Client: The target is peptide methionine sulfoxide reductase MsrA: MLVSHAKNTAPCDGSAIYLAGGCFWGLEKVLSMIPGVIDTECGYANGYPLFIPDYMTVCSGKFGYCEAVRVCYDPALVKLERILDVFFLVIDPTLLNRQGNDRGIQYRTGIYWVDDGAEKIVTSYVESERKKHEEFYTEIGPLENFFDAEPYHQDYLDKNPDGYCHISKEEMEHIRKMFSDN

The starting minibinder is: GEEILEAIREELIAEVRRIMRENSDDEIIRYAARNAFAKIFLKYMGDGSFEEIKEAGKIFSKLIEELIANR

The two are predicted to dock like this:
Amino acid sequence: MLVSHAKNTAPCDGSAIYLAGGCFWGLEKVLSMIPGVIDTECGYANGYPLFIPDYMTVCSGKFGYCEAVRVCYDPALVKLERILDVFFLVIDPTLLNRQGNDRGIQYRTGIYWVDDGAEKIVTSYVESERKKHEEFYTEIGPLENFFDAEPYHQDYLDKNPDGYCHISKEEMEHIRKMFSDN
Amino acid sequence: GEEILEAIREELIAEVRRIMRENSDDEIIRYAARNAFAKIFLKYMGDGSFEEIKEAGKIFSKLIEELIANR
């Protein structure tokens, strides 16, 4: 029996979804911009639970963890489908174990739920999304474990605006416009 | 081989004992020990197969629990 969630995640006063989409610096920034998202947290998800990860051991690719972002959102303010709209704008589900120039199992894409409502929504959403692509490697399933990344990684692009981000300026501006009051 | 597993064992025992000298909470000790084990494993078995990784996890998870229980 492995204790993986309770010690390493902050409480969420809303609903939670865990999203893996390559380097979590850029992904966290994008997801934090969504109105109705209460909090984001970078971490390591769905690896071999007998090994407790950190950034160095995740980068080895040996223990099965991926970089992921926990998204805590208020479902009265934003629907999960809208969050998934943003997610699929910035990740490429046709790429196996990579996003942009970041290669390795730690950069695989995934959508990991923690409740049955989210499972139903994700399953239905992804059914439609698969039809747009000849190949689809995004993992779909429950969250098995999640460990907070080091404090250095949290809100990285807020602290370091010129830091590495695999999401383009054009993609960032598109997301900002999605939520404008037009 | 078995010589590599014994080296991992010896280094893990020393590290878990160090962690236990500085900590009294079993959950903190388990967390730190399992993190330390991942690093020790990479040092000695960085090119191990999936089956070797899983088997090592089982063996050394039991060792960690034994060390905590017998402190």

Consultant: All structures and binding effects discussed here are predicted rather than measured.

Client: What does Leu42Gln do to the binder?

Consultant: It comes out far behind the start in the prediction. Leu42, on helix 2, rests against the target's Thr57, Ser60, Lys62 and Phe63, while the glutamine design has no reliable bound arrangement. A polar amide probably suits that contact poorly.

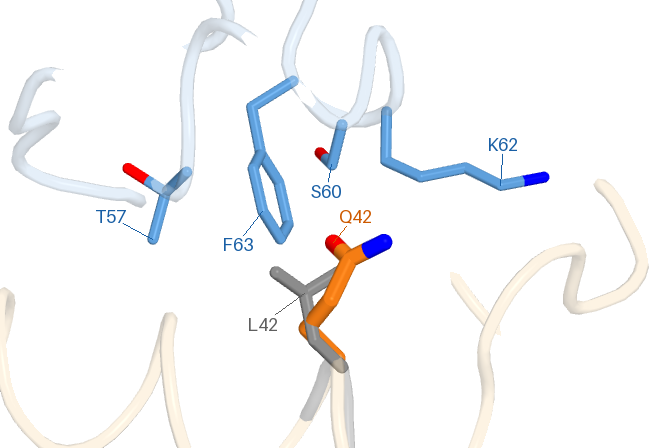
Leu42Gln on the baseline pose, with the old side chain gray, the new one orange, and target Thr57, Ser60, Lys62 and Phe63 blue. Throughout, dashed lines are the polar contacts of just the one model drawn; the discussion ignores those that don't recur across predictions.

Client: And Tyr31Gln, on the same helix?

Consultant: That design is predicted to bind much more weakly. Tyr31 lies against target Ile52 and Phe147, and with glutamine the binder's placement becomes uncertain. Those hydrophobic residues seem to favor a broad ring.

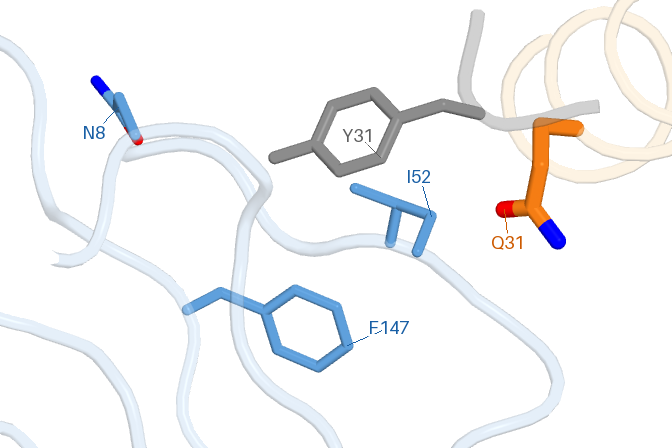
Tyr31Gln beside target Asn8, Ile52 and Phe147.

Client: What about Phe41Ser with Gly57Met?

Consultant: The prediction puts the pair far behind. Binder Phe41 meets target Phe51 and Phe63, and Gly57, on helix 3, just grazes target Leu50 and Phe51. No dependable complex emerges afterward. Serine may offer too little nonpolar surface, or methionine may crowd the interface.

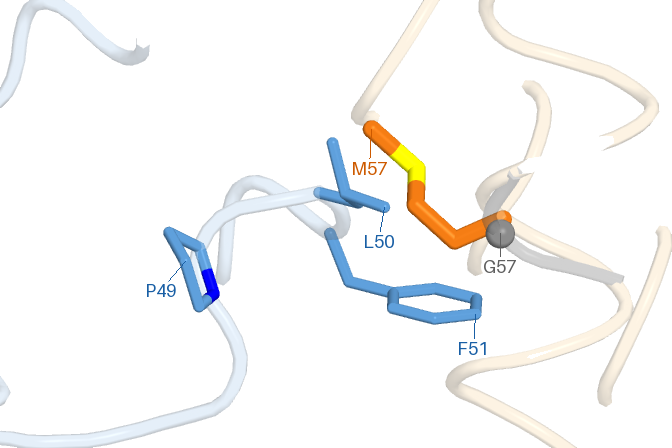
Gly57Met on the baseline pose, near target Pro49, Leu50 and Phe51.

Client: How does Lys39Asn fare?

Consultant: It is predicted to bind far more weakly. Lys39, on helix 2, forms a salt bridge with target Asp54 and leans on Met56. The new design cannot be placed with confidence, perhaps because asparagine is too small to engage both.

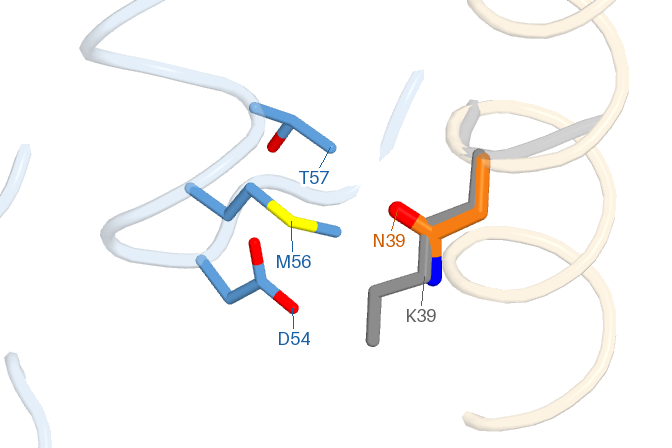
Lys39Asn on the baseline pose, with target Asp54, Met56 and Thr57.

Client: Suppose helix 3 takes Ile53Tyr and Gly57Val.

Consultant: That falls far behind in the prediction. Ile53 fits against target Tyr48, Phe51 and Lys62, but the new contacts are uncertain. Both substitutions add bulk near target Phe51, so crowding by either is plausible.

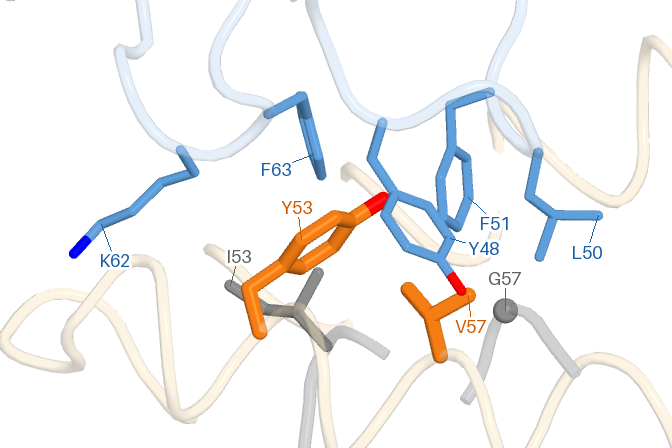
Ile53Tyr and Gly57Val with target Tyr48, Leu50, Phe51, Lys62 and Phe63.

Client: And Asn35Phe with Phe41Tyr?

Consultant: Predicted binding is much weaker. Binder Asn35 hydrogen-bonds to the target's Ile52 backbone and to Asp54, which a phenylalanine side chain cannot do. Tyrosine meanwhile brings a hydroxyl toward target Phe51 and Phe63. Either could explain why this design finds no convincing fit.

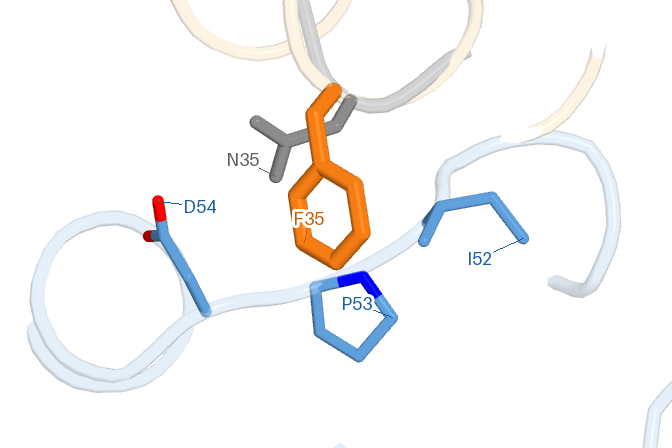
Asn35Phe on the baseline pose, beside target Ile52, Pro53 and Asp54.

Client: What happens with Asn35Asp and Phe37Asn?

Consultant: This design comes out behind in the prediction, so the start remains the baseline. Its pose is unresolved, but aspartate would likely repel target Asp54, and asparagine gives up the hydrophobic ring that binder Phe37 sets against target Phe51. Their effects cannot be separated.

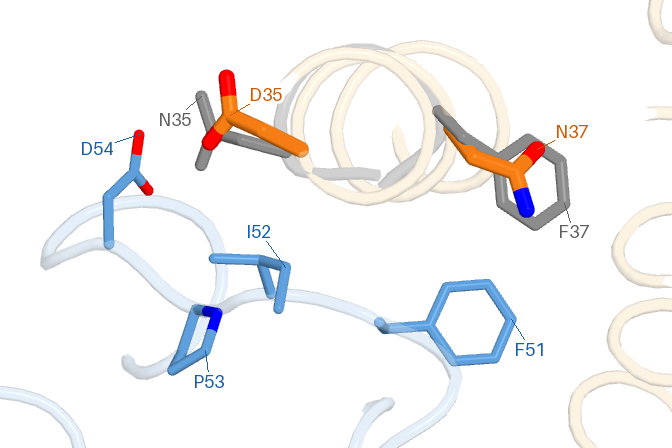
Asn35Asp and Phe37Asn with target Phe51, Ile52, Pro53 and Asp54.

Client: How about Lys39His?

Consultant: It is predicted to bind far more tightly and becomes the baseline. Histidine trades the salt bridge for a hydrogen bond to target Asp54 and nestles against Asp54, Met56 and Thr57. Elsewhere, binder Tyr31 reaches target His5, and binder Arg34 gains a backbone-to-backbone hydrogen bond with target Ile52. A ring that both packs and hydrogen-bonds apparently serves better than lysine's charge or asparagine's small amide.

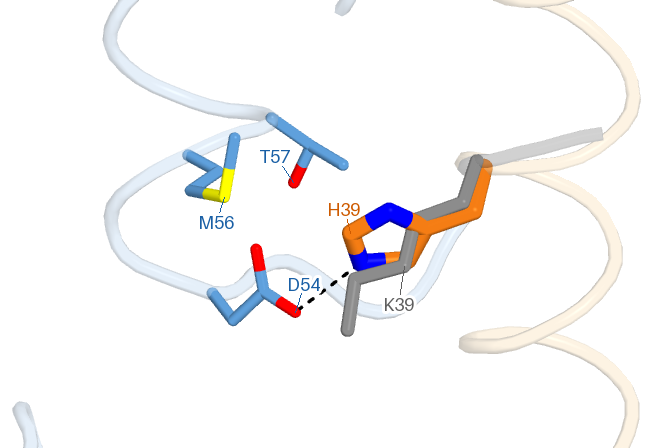
Lys39His with target Asp54, Met56 and Thr57.

Client: With His39 in place, what does Lys54Tyr do?

Consultant: The prediction is about level, so lysine stays. On helix 3, Lys54 touches target Tyr48 and makes a backbone hydrogen bond to it, whereas tyrosine holds no lasting contact. Binder Tyr31 also loses target His5, and binder Phe41 loses target Phe51. The contacts don't explain why this costs so little.

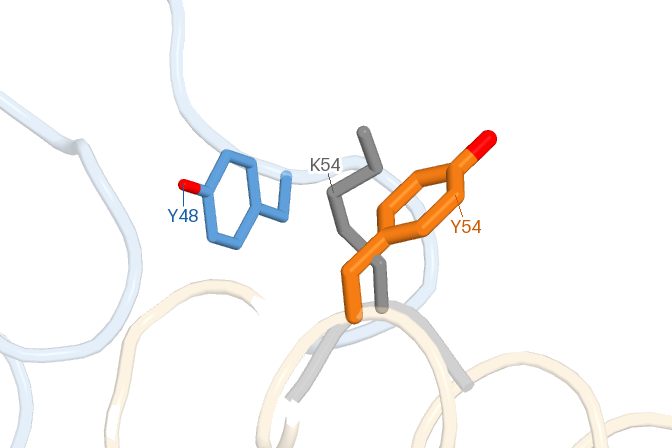
Lys54Tyr beside target Tyr48.

Client: And Leu42Val?

Consultant: It comes out far behind in the prediction. Leucine's contacts with target Thr57, Ser60, Lys62 and Phe63 give way to an uncertain pose. Valine is nonpolar but shorter, so together with the glutamine result this suggests that both reach and hydrophobicity matter.

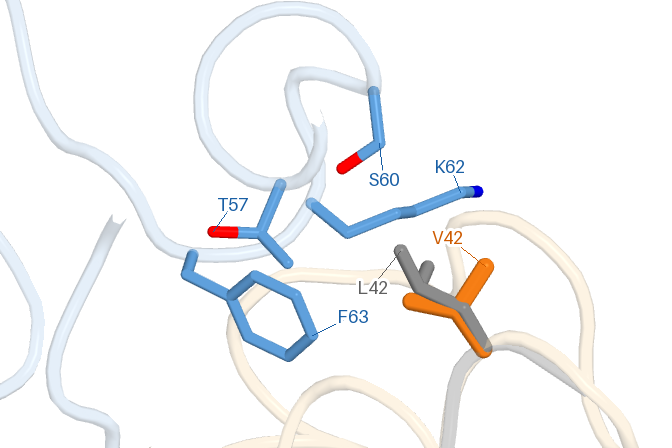
Leu42Val on the baseline pose, with target Thr57, Ser60, Lys62 and Phe63.

Client: What about Tyr31Met together with Asn35Tyr?

Consultant: The design is predicted to bind much more weakly. Tyr31 covers target His5, Ala6, Ile52 and Phe147, while methionine meets only Val3. Tyr35 still touches target Ile52 and hydrogen-bonds to Asp54, but lacks the bond to Ile52's backbone. Binder Arg34 loses its backbone bond there too, and binder Phe41 parts from target Phe51. Losing the ring at 31 may matter, though either substitution could be responsible.

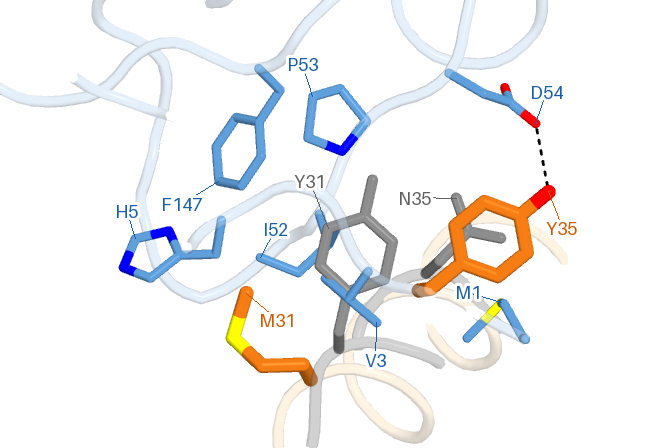
Tyr31Met and Asn35Tyr with target Val3, His5, Ile52, Asp54 and Phe147.

Client: How does Ala32Lys compare?

Consultant: Predicted binding is essentially unchanged, and the baseline stands. Ala32, on helix 2, only brushes target Leu2, and lysine finds no steady partner. Binder Tyr31 loses target His5, which suggests that contact is dispensable.

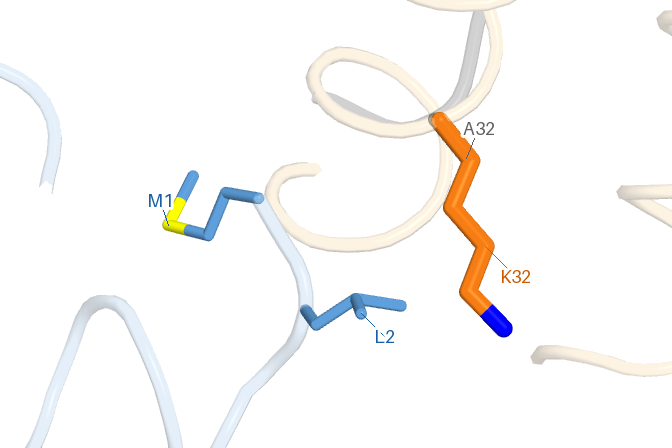
Ala32Lys near target Met1 and Leu2.

Client: And Arg18Asn, on helix 1?

Consultant: It comes out about even in the prediction and is not kept. Neither residue holds a stable contact with the target, which probably explains the indifference.

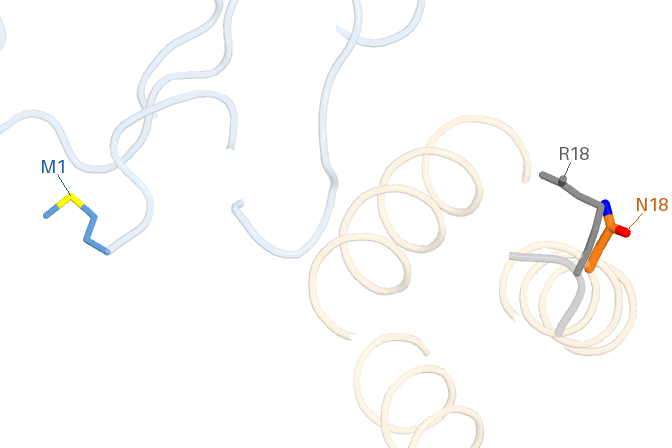
Arg18Asn with target Met1.

Client: What does Phe37Leu do?

Consultant: It comes out ahead in the prediction and joins His39 in the baseline. Leucine, on helix 2, rests on target Phe51 as phenylalanine does, and binder Lys58 now reaches target Leu50. The smaller hydrophobic side chain may let the helices settle better against this target loop.

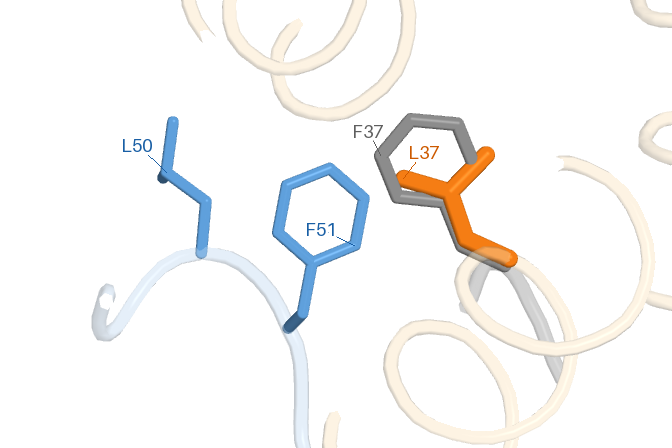
Phe37Leu with target Leu50 and Phe51.

Client: From there, how does Asn35Arg fare?

Consultant: It is predicted to bind about as tightly, so asparagine stays. Arginine keeps touching target Ile52, drops the hydrogen bond to its backbone and forms a salt bridge with target Asp54. The gain plausibly offsets the loss, and there is evidently room for a long, flexible side chain.

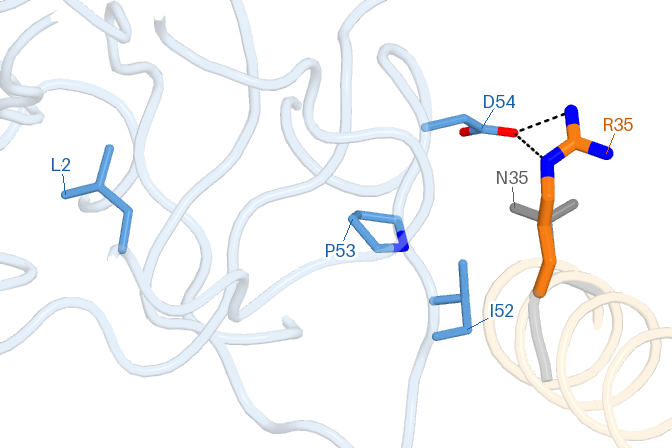
Asn35Arg with target Leu2, Ile52, Pro53 and Asp54.

Client: And Phe41Thr with Gly46Pro?

Consultant: The pair is predicted to bind more tightly, and both are kept. Thr41 retains the contacts with target Phe51 and Phe63, and Pro46, in the binder's loop, retains the backbone hydrogen bond to target Lys62. Binder Arg34 and Lys58 lose target Leu50, and binder Leu42 loses target Thr57, so the contacts don't explain the gain. Proline may stiffen the loop, while threonine has a methyl group that serine lacks, but neither can be credited alone.

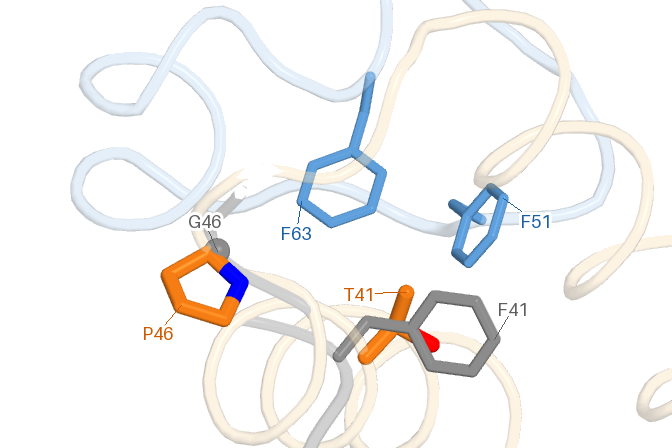
Phe41Thr and Gly46Pro with target Phe51 and Phe63.

Client: Which design ranks highest overall?

Consultant: The one carrying Phe37Leu, Lys39His, Phe41Thr and Gly46Pro, which comes out far ahead of the start in the prediction, with a confidently modelled interface: GEEILEAIREELIAEVRRIMRENSDDEIIRYAARNALAHITLKYMPDGSFEEIKEAGKIFSKLIEELIANR

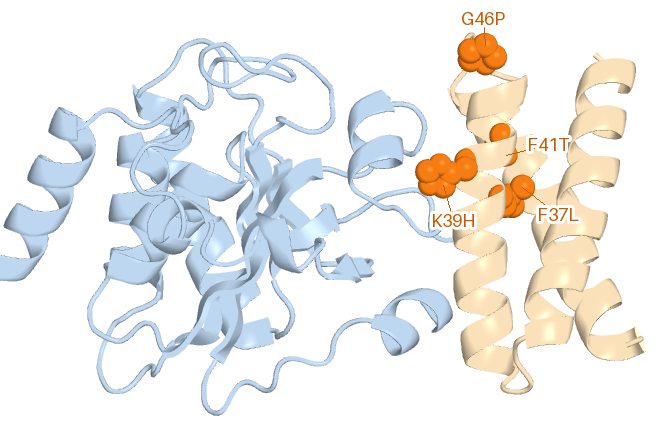
The whole final complex, with the target pale blue, the binder pale orange and side chains that differ from the start as orange spheres.

Client: So what does this target want from a binder?

Consultant: The predictions favor helix 2 lying along the target's stretch from Phe51 to Phe63. For packing, they favor tyrosine at binder position 31 against target Ile52 and Phe147, leucine at 37 against Phe51, and leucine at 42 against Ser60 and Phe63. Binder Ala38, Thr41 and Ile53 also meet target Phe51 and Phe63, though threonine is supported only alongside Pro46.

Around target Asp54, they favor hydrogen-bond donors: histidine at 39, and asparagine or arginine at 35. The binder's loop backbone holds target Lys62, and binder Phe50 and Lys54 meet target Tyr48, while positions 18, 32 and 54 each tolerate the substitution tried.

They disfavor glutamine at 31, asparagine at 39, and a shorter or polar side chain at 42. Aromatic or acidic residues at 35, a polar one at 37 and extra bulk at 53 and 57 also look unfavorable, though that evidence comes only from paired substitutions.